The target is a sporulation protein from Bacillota.

Target sequence: MSRKRIKTGIRKVRPRIDLLGRALELPPGTLEKGPHIELSTNREAVVDGCRGVIDYNEDRIKLNLGRGTVTFKGRNLQISSFNQSLAVIRGFILSLEFNM

Starting binder: MARSMRGVIEFETEDPEVFSRERIYPDPDGGLVIEVTVEVDDLDDEVVREILAEVDEAFAAMRASTRGAPLLVIINIEDRRGRRRVRRRRLRQ

This is the structural model for those sequences.
Amino acid sequence: MSRKRIKTGIRKVRPRIDLLGRALELPPGTLEKGPHIELSTNREAVVDGCRGVIDYNEDRIKLNLGRGTVTFKGRNLQISSFNQSLAVIRGFILSLEFNM
Amino acid sequence: MARSMRGVIEFETEDPEVFSRERIYPDPDGGLVIEVTVEVDDLDDEVVREILAEVDEAFAAMRASTRGAPLLVIINIEDRRGRRRVRRRRLRQ
């Protein structure tokens, strides 16, 4: 019962990302405070406040957030970009375990 | 402090029939915010009720595993015409 499909006519929608879109998709104060994680369905995650990569393979990515960690489990996982403290994870994300 | 938050969010393993965005970030007042945005074709009371029930069920399970920190859950349900419903759940862990 903890994992259940919503049975409505919900359709696939992803907000358009423009040149400033990363800031528009992140909560206010993301750059000044602790870590922020945004997931888009189960295909993409944006992690702001990433300090480093602890584990990285196609089934598992674990990131250091300074004050905690986040672990993505899934299939075909990749870090598609990592600039400064912003990491983008893509793939089939089956679960996210966090300590923040 | 001892008010850190641990939790697990699980997703369907196949093609999802539900497309959503989740944002997870620290609450400035302590604890954690999980903001869920679900997109639907049309807003009606039955669709909203079903989505809220699904989200409540998922977070009831998470609450059992994440004791010790407050949790604010924000649920946004939006249609393609820009109409939206917002519900807030403040959960004691």
């Amino acid at each position: 019962m903890s994992r259940k499909r919503i049975k409505t006519g919900i359709r696939k929608v992803r907000p358009r990302i423009d040149l400033l879109g990363r800031a528009l998709e992140l909560p206010p104060g993301t750059l000044e405070k602790g870590p922020h994680i945004e997931l888009s369905t189960n295909r993409e995650a944006v992690v702001d406040g990433c300090r480093g990569v602890i584990d990285y393979n196609e089934d598992r990515i674990k990131l250091n957030l300074g004050r905690g960690t986040v672990t993505f489990k899934g299939r075909n996982l990749q870090i598609s970009s990592f600039n400064q403290s912003l990491a983008v994870i893509r793939g089939f994300i089956l679960s996210l375990e966090f300590n923040m | 402090m001892a008010r850190s938050m641990r939790g697990v969010i699980e997703f369907e393993t196949e093609d999802p029939e539900v497309f959503s965005r989740e944002r997870i970030y620290p609450d400035p007042d302590g604890g954690l915010v999980i903001e869920v945005t679900v997109e639907v074709d049309d807003l009606d009371d039955e669709v909203v009720r079903e989505i809220l029930a699904e989200v409540d069920e998922a977070f009831a399970a998470m609450r059992a595993s994440t004791r010790g920190a407050p949790l604010l859950v924000i649920i946004n349900i939006e249609d393609r015409r820009g109409r939206r419903r917002v519900r807030r759940r403040r959960l004691r862990q």

All structures and binding outcomes described here come from computational prediction, not measurement.

## Step 1: Position 47

Carrying V to L at binder position 47, the complex is predicted to be less stable than with the starting design, which remains the current lead. V47, in the binder's first helix, has no steady contact with the target, and the variant cannot be placed with confidence. The contacts do not explain the loss.

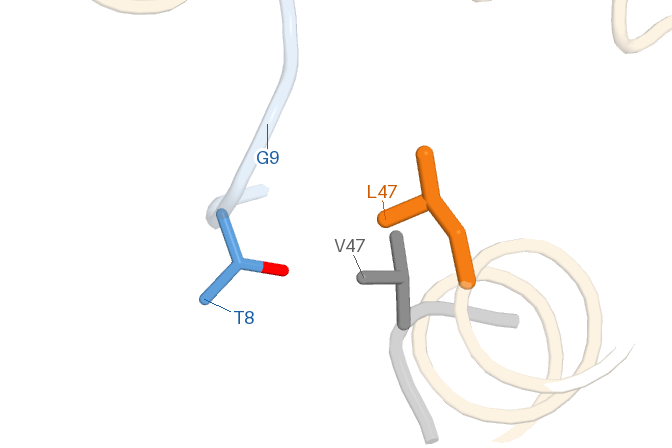
V to L at position 47 near target T8 and G9, with the old side chain in gray, the new one in orange and target residues in blue. Only one of the repeated predictions is pictured each time, with dashes for its possible hydrogen bonds; the discussion ignores those that don't recur across predictions.

## Step 2: Position 19

F to L at position 19 versus the current lead: the predicted binding advantage goes to the lead. The binder's loop residue F19 rests against target T41, while the variant has no reliable pose. The smaller leucine may fail to replace the ring's broad surface.

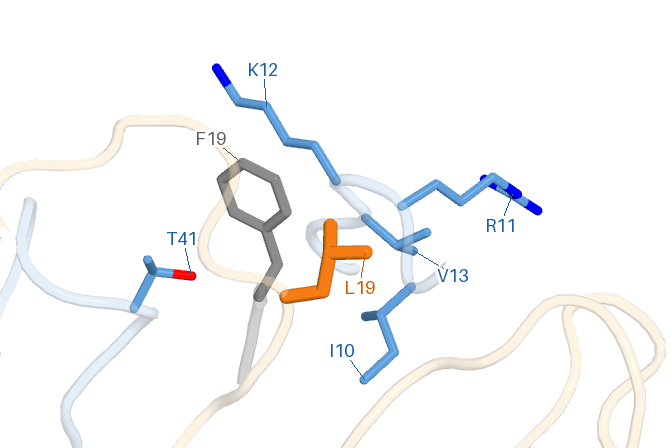
F to L at position 19, with target I10, R11, K12, V13 and T41.

## Step 3: Position 17

Carrying E to D at position 17, the binder is impaired in predicted binding relative to the current lead. Its loop residue E17 has no lasting target partner, yet shortening it leaves the placement uncertain. The contacts offer no reason.

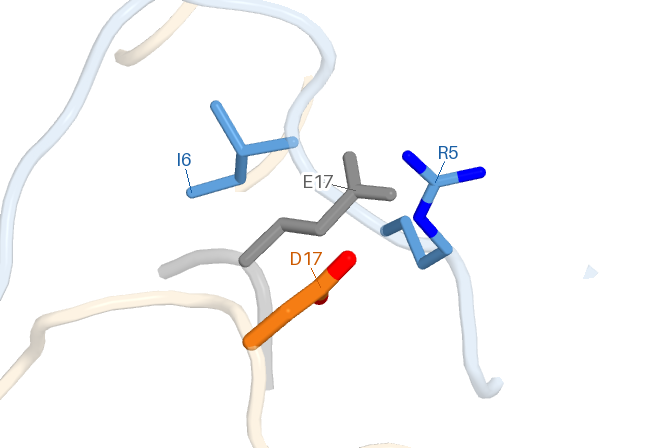
E to D at position 17, with target R5 and I6.

## Step 4: Positions 18 and 50

With V to P at position 18 and E to Q at position 50, the modelled complex appears much less stable than the current lead's. Binder V18 lies against target I10, whereas helical E50 has no steady contact. No dependable pose emerges. Proline may distort the loop, but neither mutation is tested alone.

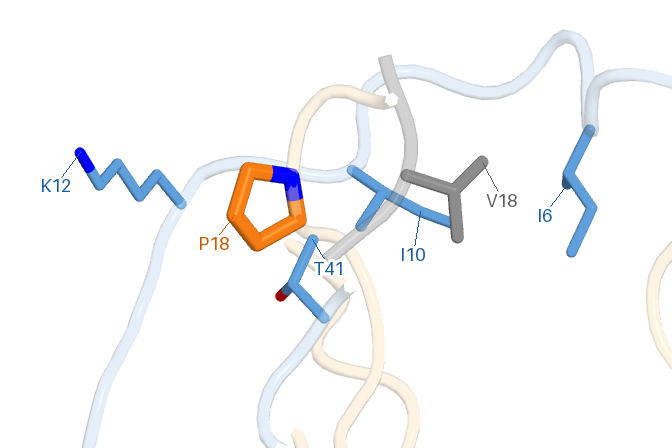
V to P at position 18, with target I6, I10, K12 and T41.

## Step 5: Positions 32 and 51

L to S at position 32 plus I to M at position 51 versus the current lead: a large predicted advantage to the lead. L32, in the binder's third strand, meets target F98, and helical I51 meets target I10. The variant has no convincing placement. Small, polar serine could leave F98 poorly covered, though the methionine may also contribute.

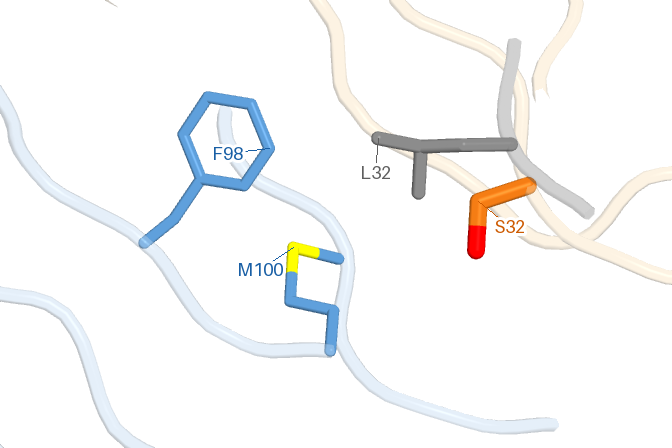
L to S at position 32, with target F98 and M100.

## Step 6: Positions 5 and 17

Carrying M to K at position 5 and E to D at position 17, the binder is greatly impaired in predicted binding. In the current lead, first-strand M5 forms a backbone hydrogen bond with target M100; the variant's pose is unresolved. The loss exceeds that of D17 alone, suggesting that lysine adds a penalty here.

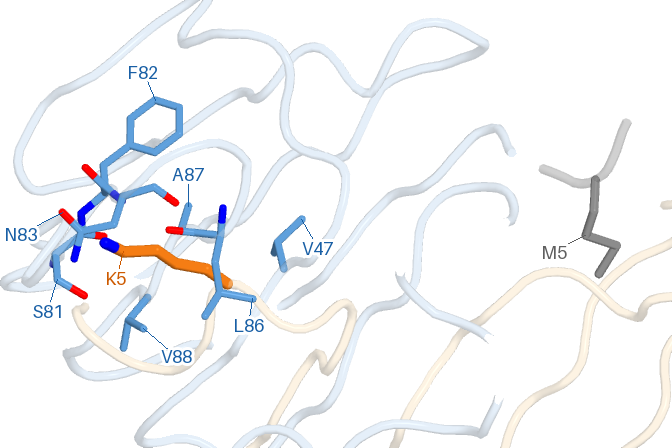
M to K at position 5, with target residues including S81, F82 and N83.

## Step 7: Positions 9 and 23

With I to T at position 9 and R to L at position 23, the computed complex appears far less stable than the current lead's. Binder I9 pairs with the backbone of target L96 and touches F98, while second-strand R23 lies against target E38. The variant cannot be positioned reliably. Less nonpolar surface at 9 or the loss of positive charge beside a glutamate could be responsible.

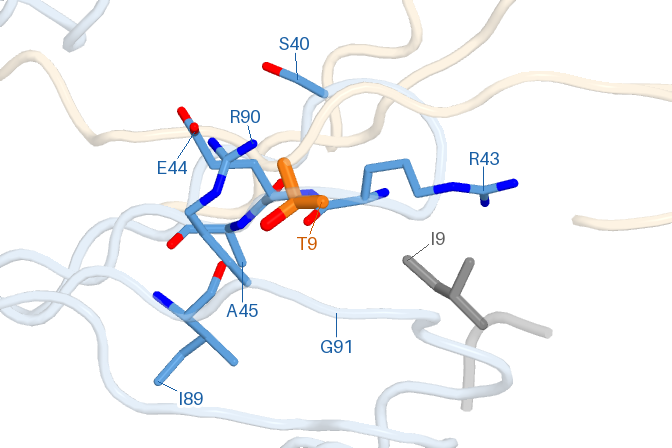
I to T at position 9, with target residues including S40, R43 and I89.

## Step 8: Position 22

E to M at position 22 versus the current lead: a large predicted binding advantage to the variant, which becomes the lead. At this second-strand position, both residues form a backbone hydrogen bond with target L39 and pack against it. Methionine probably suits that nonpolar neighbor better, because burying a glutamate's charge is costly.

The pose also shifts. Binder F11 gains contact with target L96 and binder F19 with target L39, while binder V18 leaves target I10. The benefit may thus come from a better-packed hydrophobic cluster.

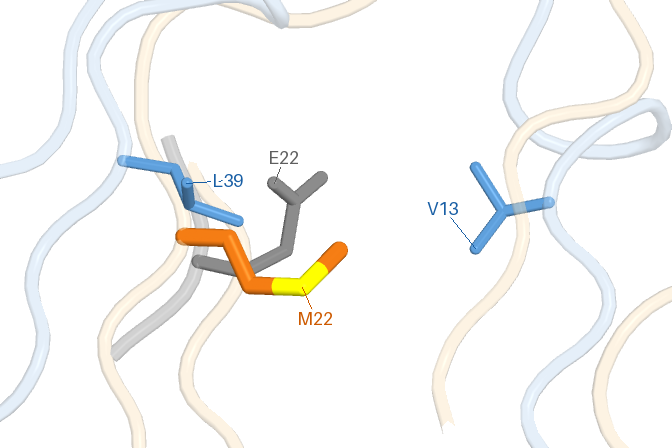
E to M at position 22, with target V13 and L39.

## Step 9: Position 9

Carrying I to T at position 9, the binder is severely impaired in predicted binding relative to the current lead. Its I9 now sits among target P15, L96 and F98, and threonine yields no trustworthy pose. Both residues are branched and suit strands, so the likely problem is a smaller, polar side chain in a hydrophobic site.

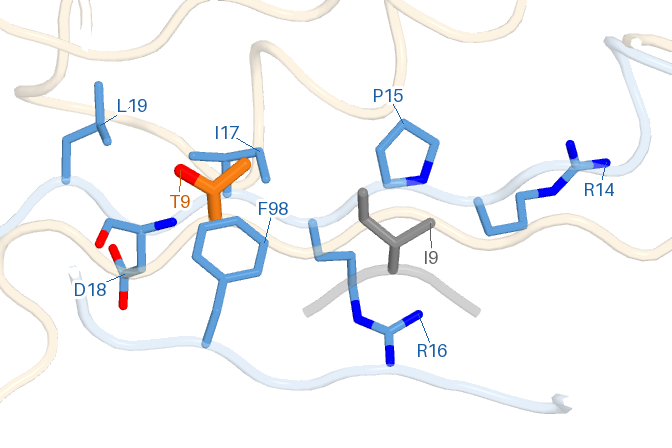
I to T at position 9, with target residues including P15, I17 and F98.

## Step 10: Position 51

With I to N at position 51, the modelled complex appears less stable than the current lead's. Binder I51 only grazes target I10, and N51 similarly brushes target I6. In the shifted pose, binder E14 gains a salt bridge to target R75 and binder F19 reaches target N42, but binder I9 loses its packing against target L96. That indirect loss may outweigh the gains.

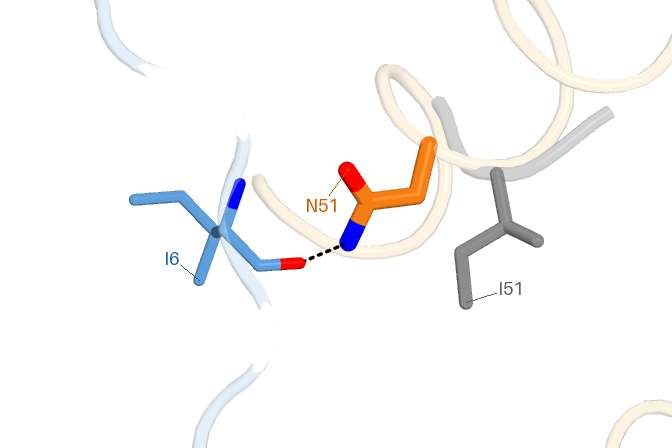
I to N at position 51, with target I6.

## Step 11: Positions 12 and 15

E to M at position 12 plus D to Q at position 15 versus the current lead: predicted binding favors the lead. The binder's loop residue E12 has a backbone hydrogen bond to target K12 and a salt bridge to target R14, and M12 keeps neither. Binder D15 has no steady partner in this lead, and Q15 only skims target T41 and N42.

The binder shifts, separating its I9 from target F98 and its F19 from target L39. Losing the E12 anchor is a plausible cause, though it is not isolated.

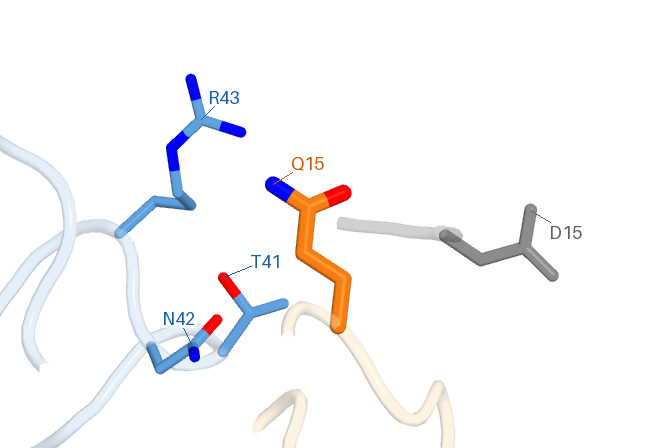
D to Q at position 15, with target T41, N42 and R43.

## Step 12: Positions 5 and 17

Carrying M to N at position 5 and E to D at position 17, the binder is improved in predicted binding, and both mutations join M22 in the current lead. N5 keeps the backbone bond to target M100 and adds contact with target L19. Where E17 only brushes target T41, D17 forms a salt bridge with target R5. Nearby, binder T13 bonds to target N42, and binder E14 engages target R75 and L94.

Neither mutation can take sole credit. D17 alone is unfavorable in the starting design, so any benefit from it probably depends on context.

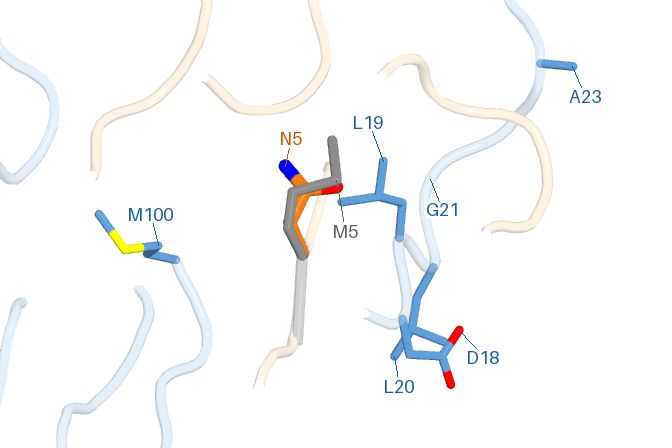
M to N at position 5, with target residues including L19 and M100.

## Step 13: Positions 20 and 39

With S to D at position 20 and E to L at position 39, the complex is predicted to be less stable than the current lead's. Second-strand D20 retains the backbone bond to target T41 and adds a salt bridge to target R11. Third-strand position 39 trades a salt bridge with target R3 for contact with target P15. The pose moves, however, and binder R6 and V8 lose their backbone bonds to target D18 and R16. The new contacts seem a poor exchange for that strand pairing.

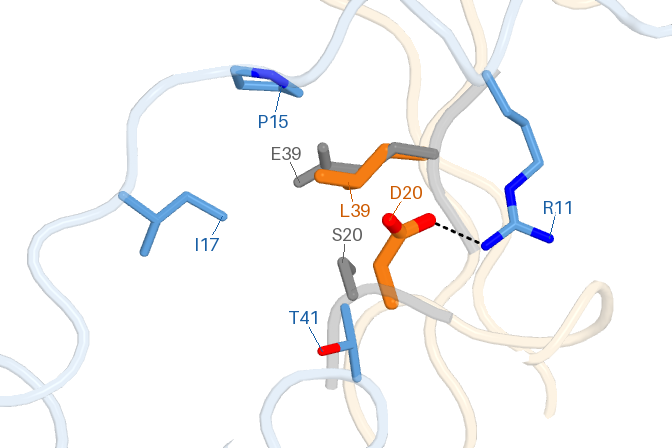
S to D at position 20 and E to L at position 39, with target R11, P15, I17 and T41.

## Step 14: Position 39

E to L at position 39 versus the current lead: a tie in predicted binding, so the lead stays. The salt bridge to target R3 disappears and leucine finds no steady partner, while binder V38 and I51 gain contact with target T8. The bridge appears dispensable, which points to D20, alone or in combination, as the liability in step 13.

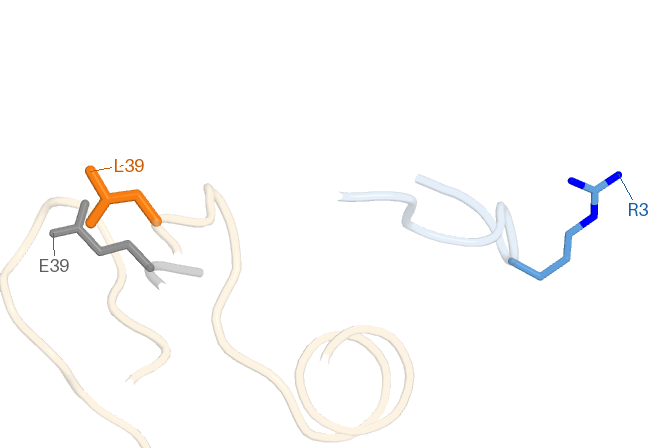
E to L at position 39, with target R3.

## Step 15: Positions 7 and 39

Carrying G to A at position 7 and E to L at position 39, the binder falls far below the current lead in predicted binding. A7 preserves glycine's backbone bond to target F98, and L39 gives up target R3 for a glancing contact with I6. Binder I9, however, loses its packing against target P15, L96 and F98. Since L39 alone is neutral, alanine is the likely cause: its methyl group may crowd F98 and disturb the neighboring cluster.

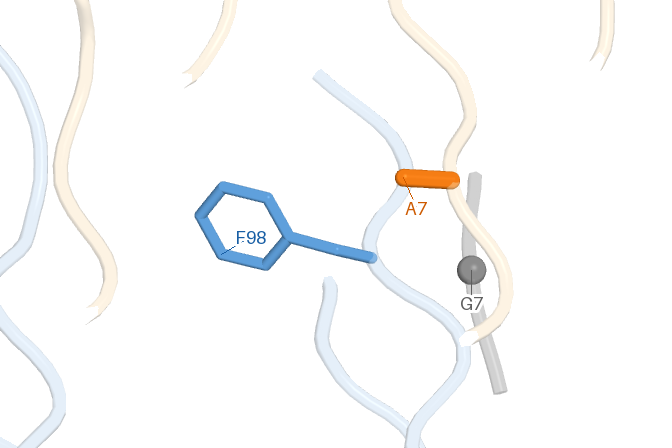
G to A at position 7, with target F98.

## Step 16: Position 20

With S to N at position 20, the computed complex appears less stable than the current lead's. The backbone bond to target T41 survives, but binder P26 loses target G34, and binder T66 and A69 lose target L19. Together with D20, this suggests that the smaller serine fits better, although local contacts do not explain the distant losses.

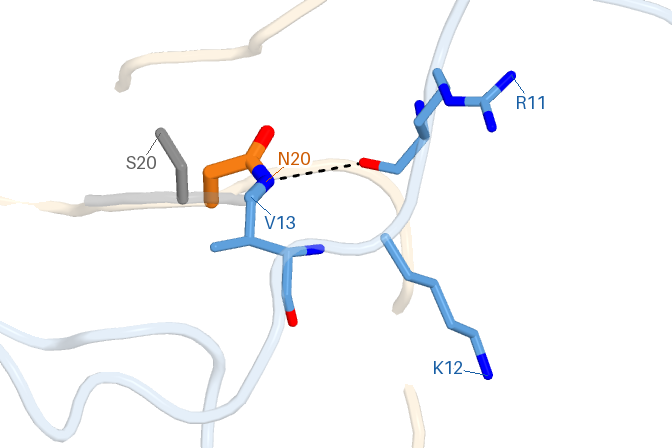
S to N at position 20, with target R11, K12 and V13.

## Step 17: Positions 17 and 69

D to Y at position 17 plus A to V at position 69 versus the current lead: a large predicted advantage to the lead. Tyrosine removes the salt bridge to target R5, and valine loses the loop contacts that A69 makes with target L19 and G21. The pose shifts, breaking backbone pairing with target R16 and D18. Lost charge, added bulk or both could be responsible.

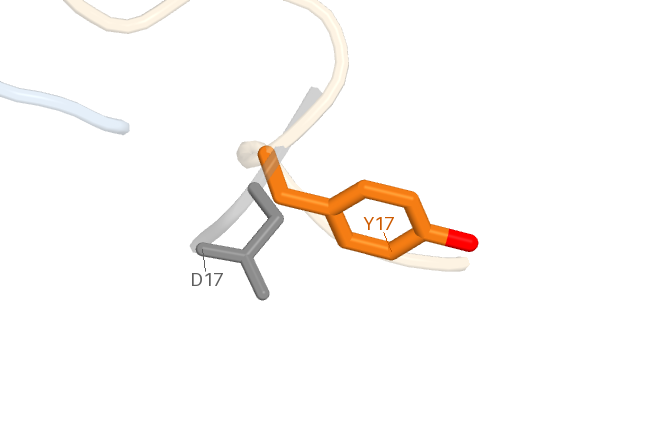
D to Y at position 17, with no target residue near enough to show.

## Step 18: Positions 9 and 10

Carrying I to E at position 9 and E to Q at position 10, the binder is greatly impaired in predicted binding relative to the current lead. Its I9 occupies the site formed by target P15, L96 and F98, while its E10 pairs with the backbone of target R14 and touches S95. No reliable pose remains. A charge in the hydrophobic site is the likelier problem, consistent with threonine's effect, but Q10 is not tested alone.

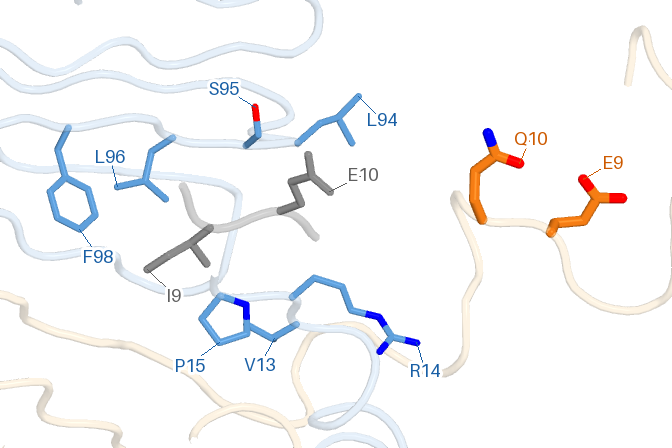
I to E at position 9 and E to Q at position 10, with target residues including R14, P15, L96 and F98.

## Step 19: Positions 4 and 5

With S to P at position 4 and N to R at position 5, the modelled complex appears about as stable as the current lead's, and neither mutation is kept. P4 replaces a hydrogen bond to target N99 with packing. Binder R5 retains the contacts with target L19 and M100 and adds a salt bridge to target E32, while binder T66 loses L19. Gains and losses may cancel. Despite the lysine result in step 6, position 5 can accommodate a positive charge in this setting.

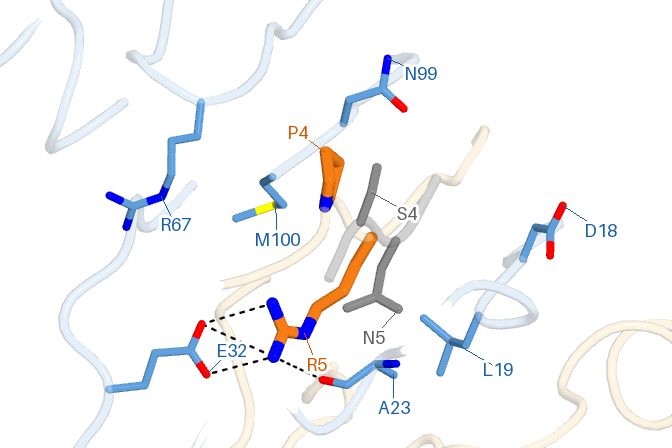
S to P at position 4 and N to R at position 5, with target residues including L19, E32, N99 and M100.

## What the predictions favor

The best design is the lead from step 12, predicted to bind far better than the start. It carries M to N at position 5, E to D at position 17 and E to M at position 22.

Final binder: MARSNRGVIEFETEDPDVFSRMRIYPDPDGGLVIEVTVEVDDLDDEVVREILAEVDEAFAAMRASTRGAPLLVIINIEDRRGRRRVRRRRLRQ

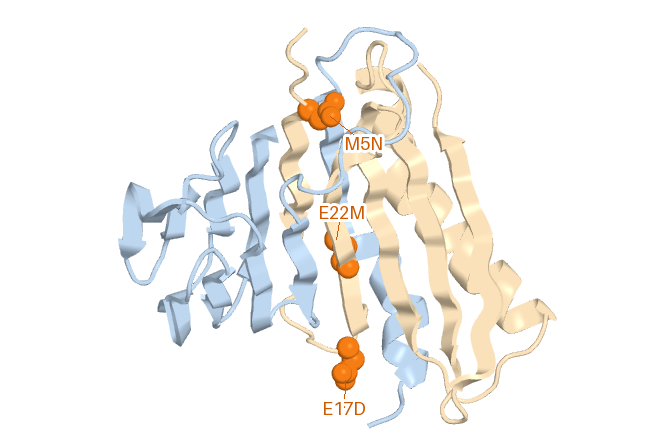
The final complex, with the target in pale blue, the binder in pale orange and side chains that differ from the start as orange spheres.

The predictions favor a binder that pairs its strands with the target's. The first strand bonds to target R14, R16 and D18 on one side and L94, L96, F98 and M100 on the other, while the second bonds to target I37, L39 and T41. Hydrophobic side chains appear to secure this arrangement: binder I9 against target P15, L96 and F98, and binder F11, F19 and M22 around target L39. Methionine in place of glutamate at 22 is the clearest single gain.

Small residues appear preferable at binder positions 7 and 20. Paired mutations give weaker support for nonpolar V18 and L32, small A69, and acidic residues at 12 and 17 facing target R14 and R5. Binder position 39 tolerates leucine, and position 5 allows some variety depending on context.

The predictions argue against polar residues at binder positions 9 and 51, leucine in place of the ring at 19, extra bulk at 7 or 20, and new salt bridges that come at the expense of strand pairing or hydrophobic packing.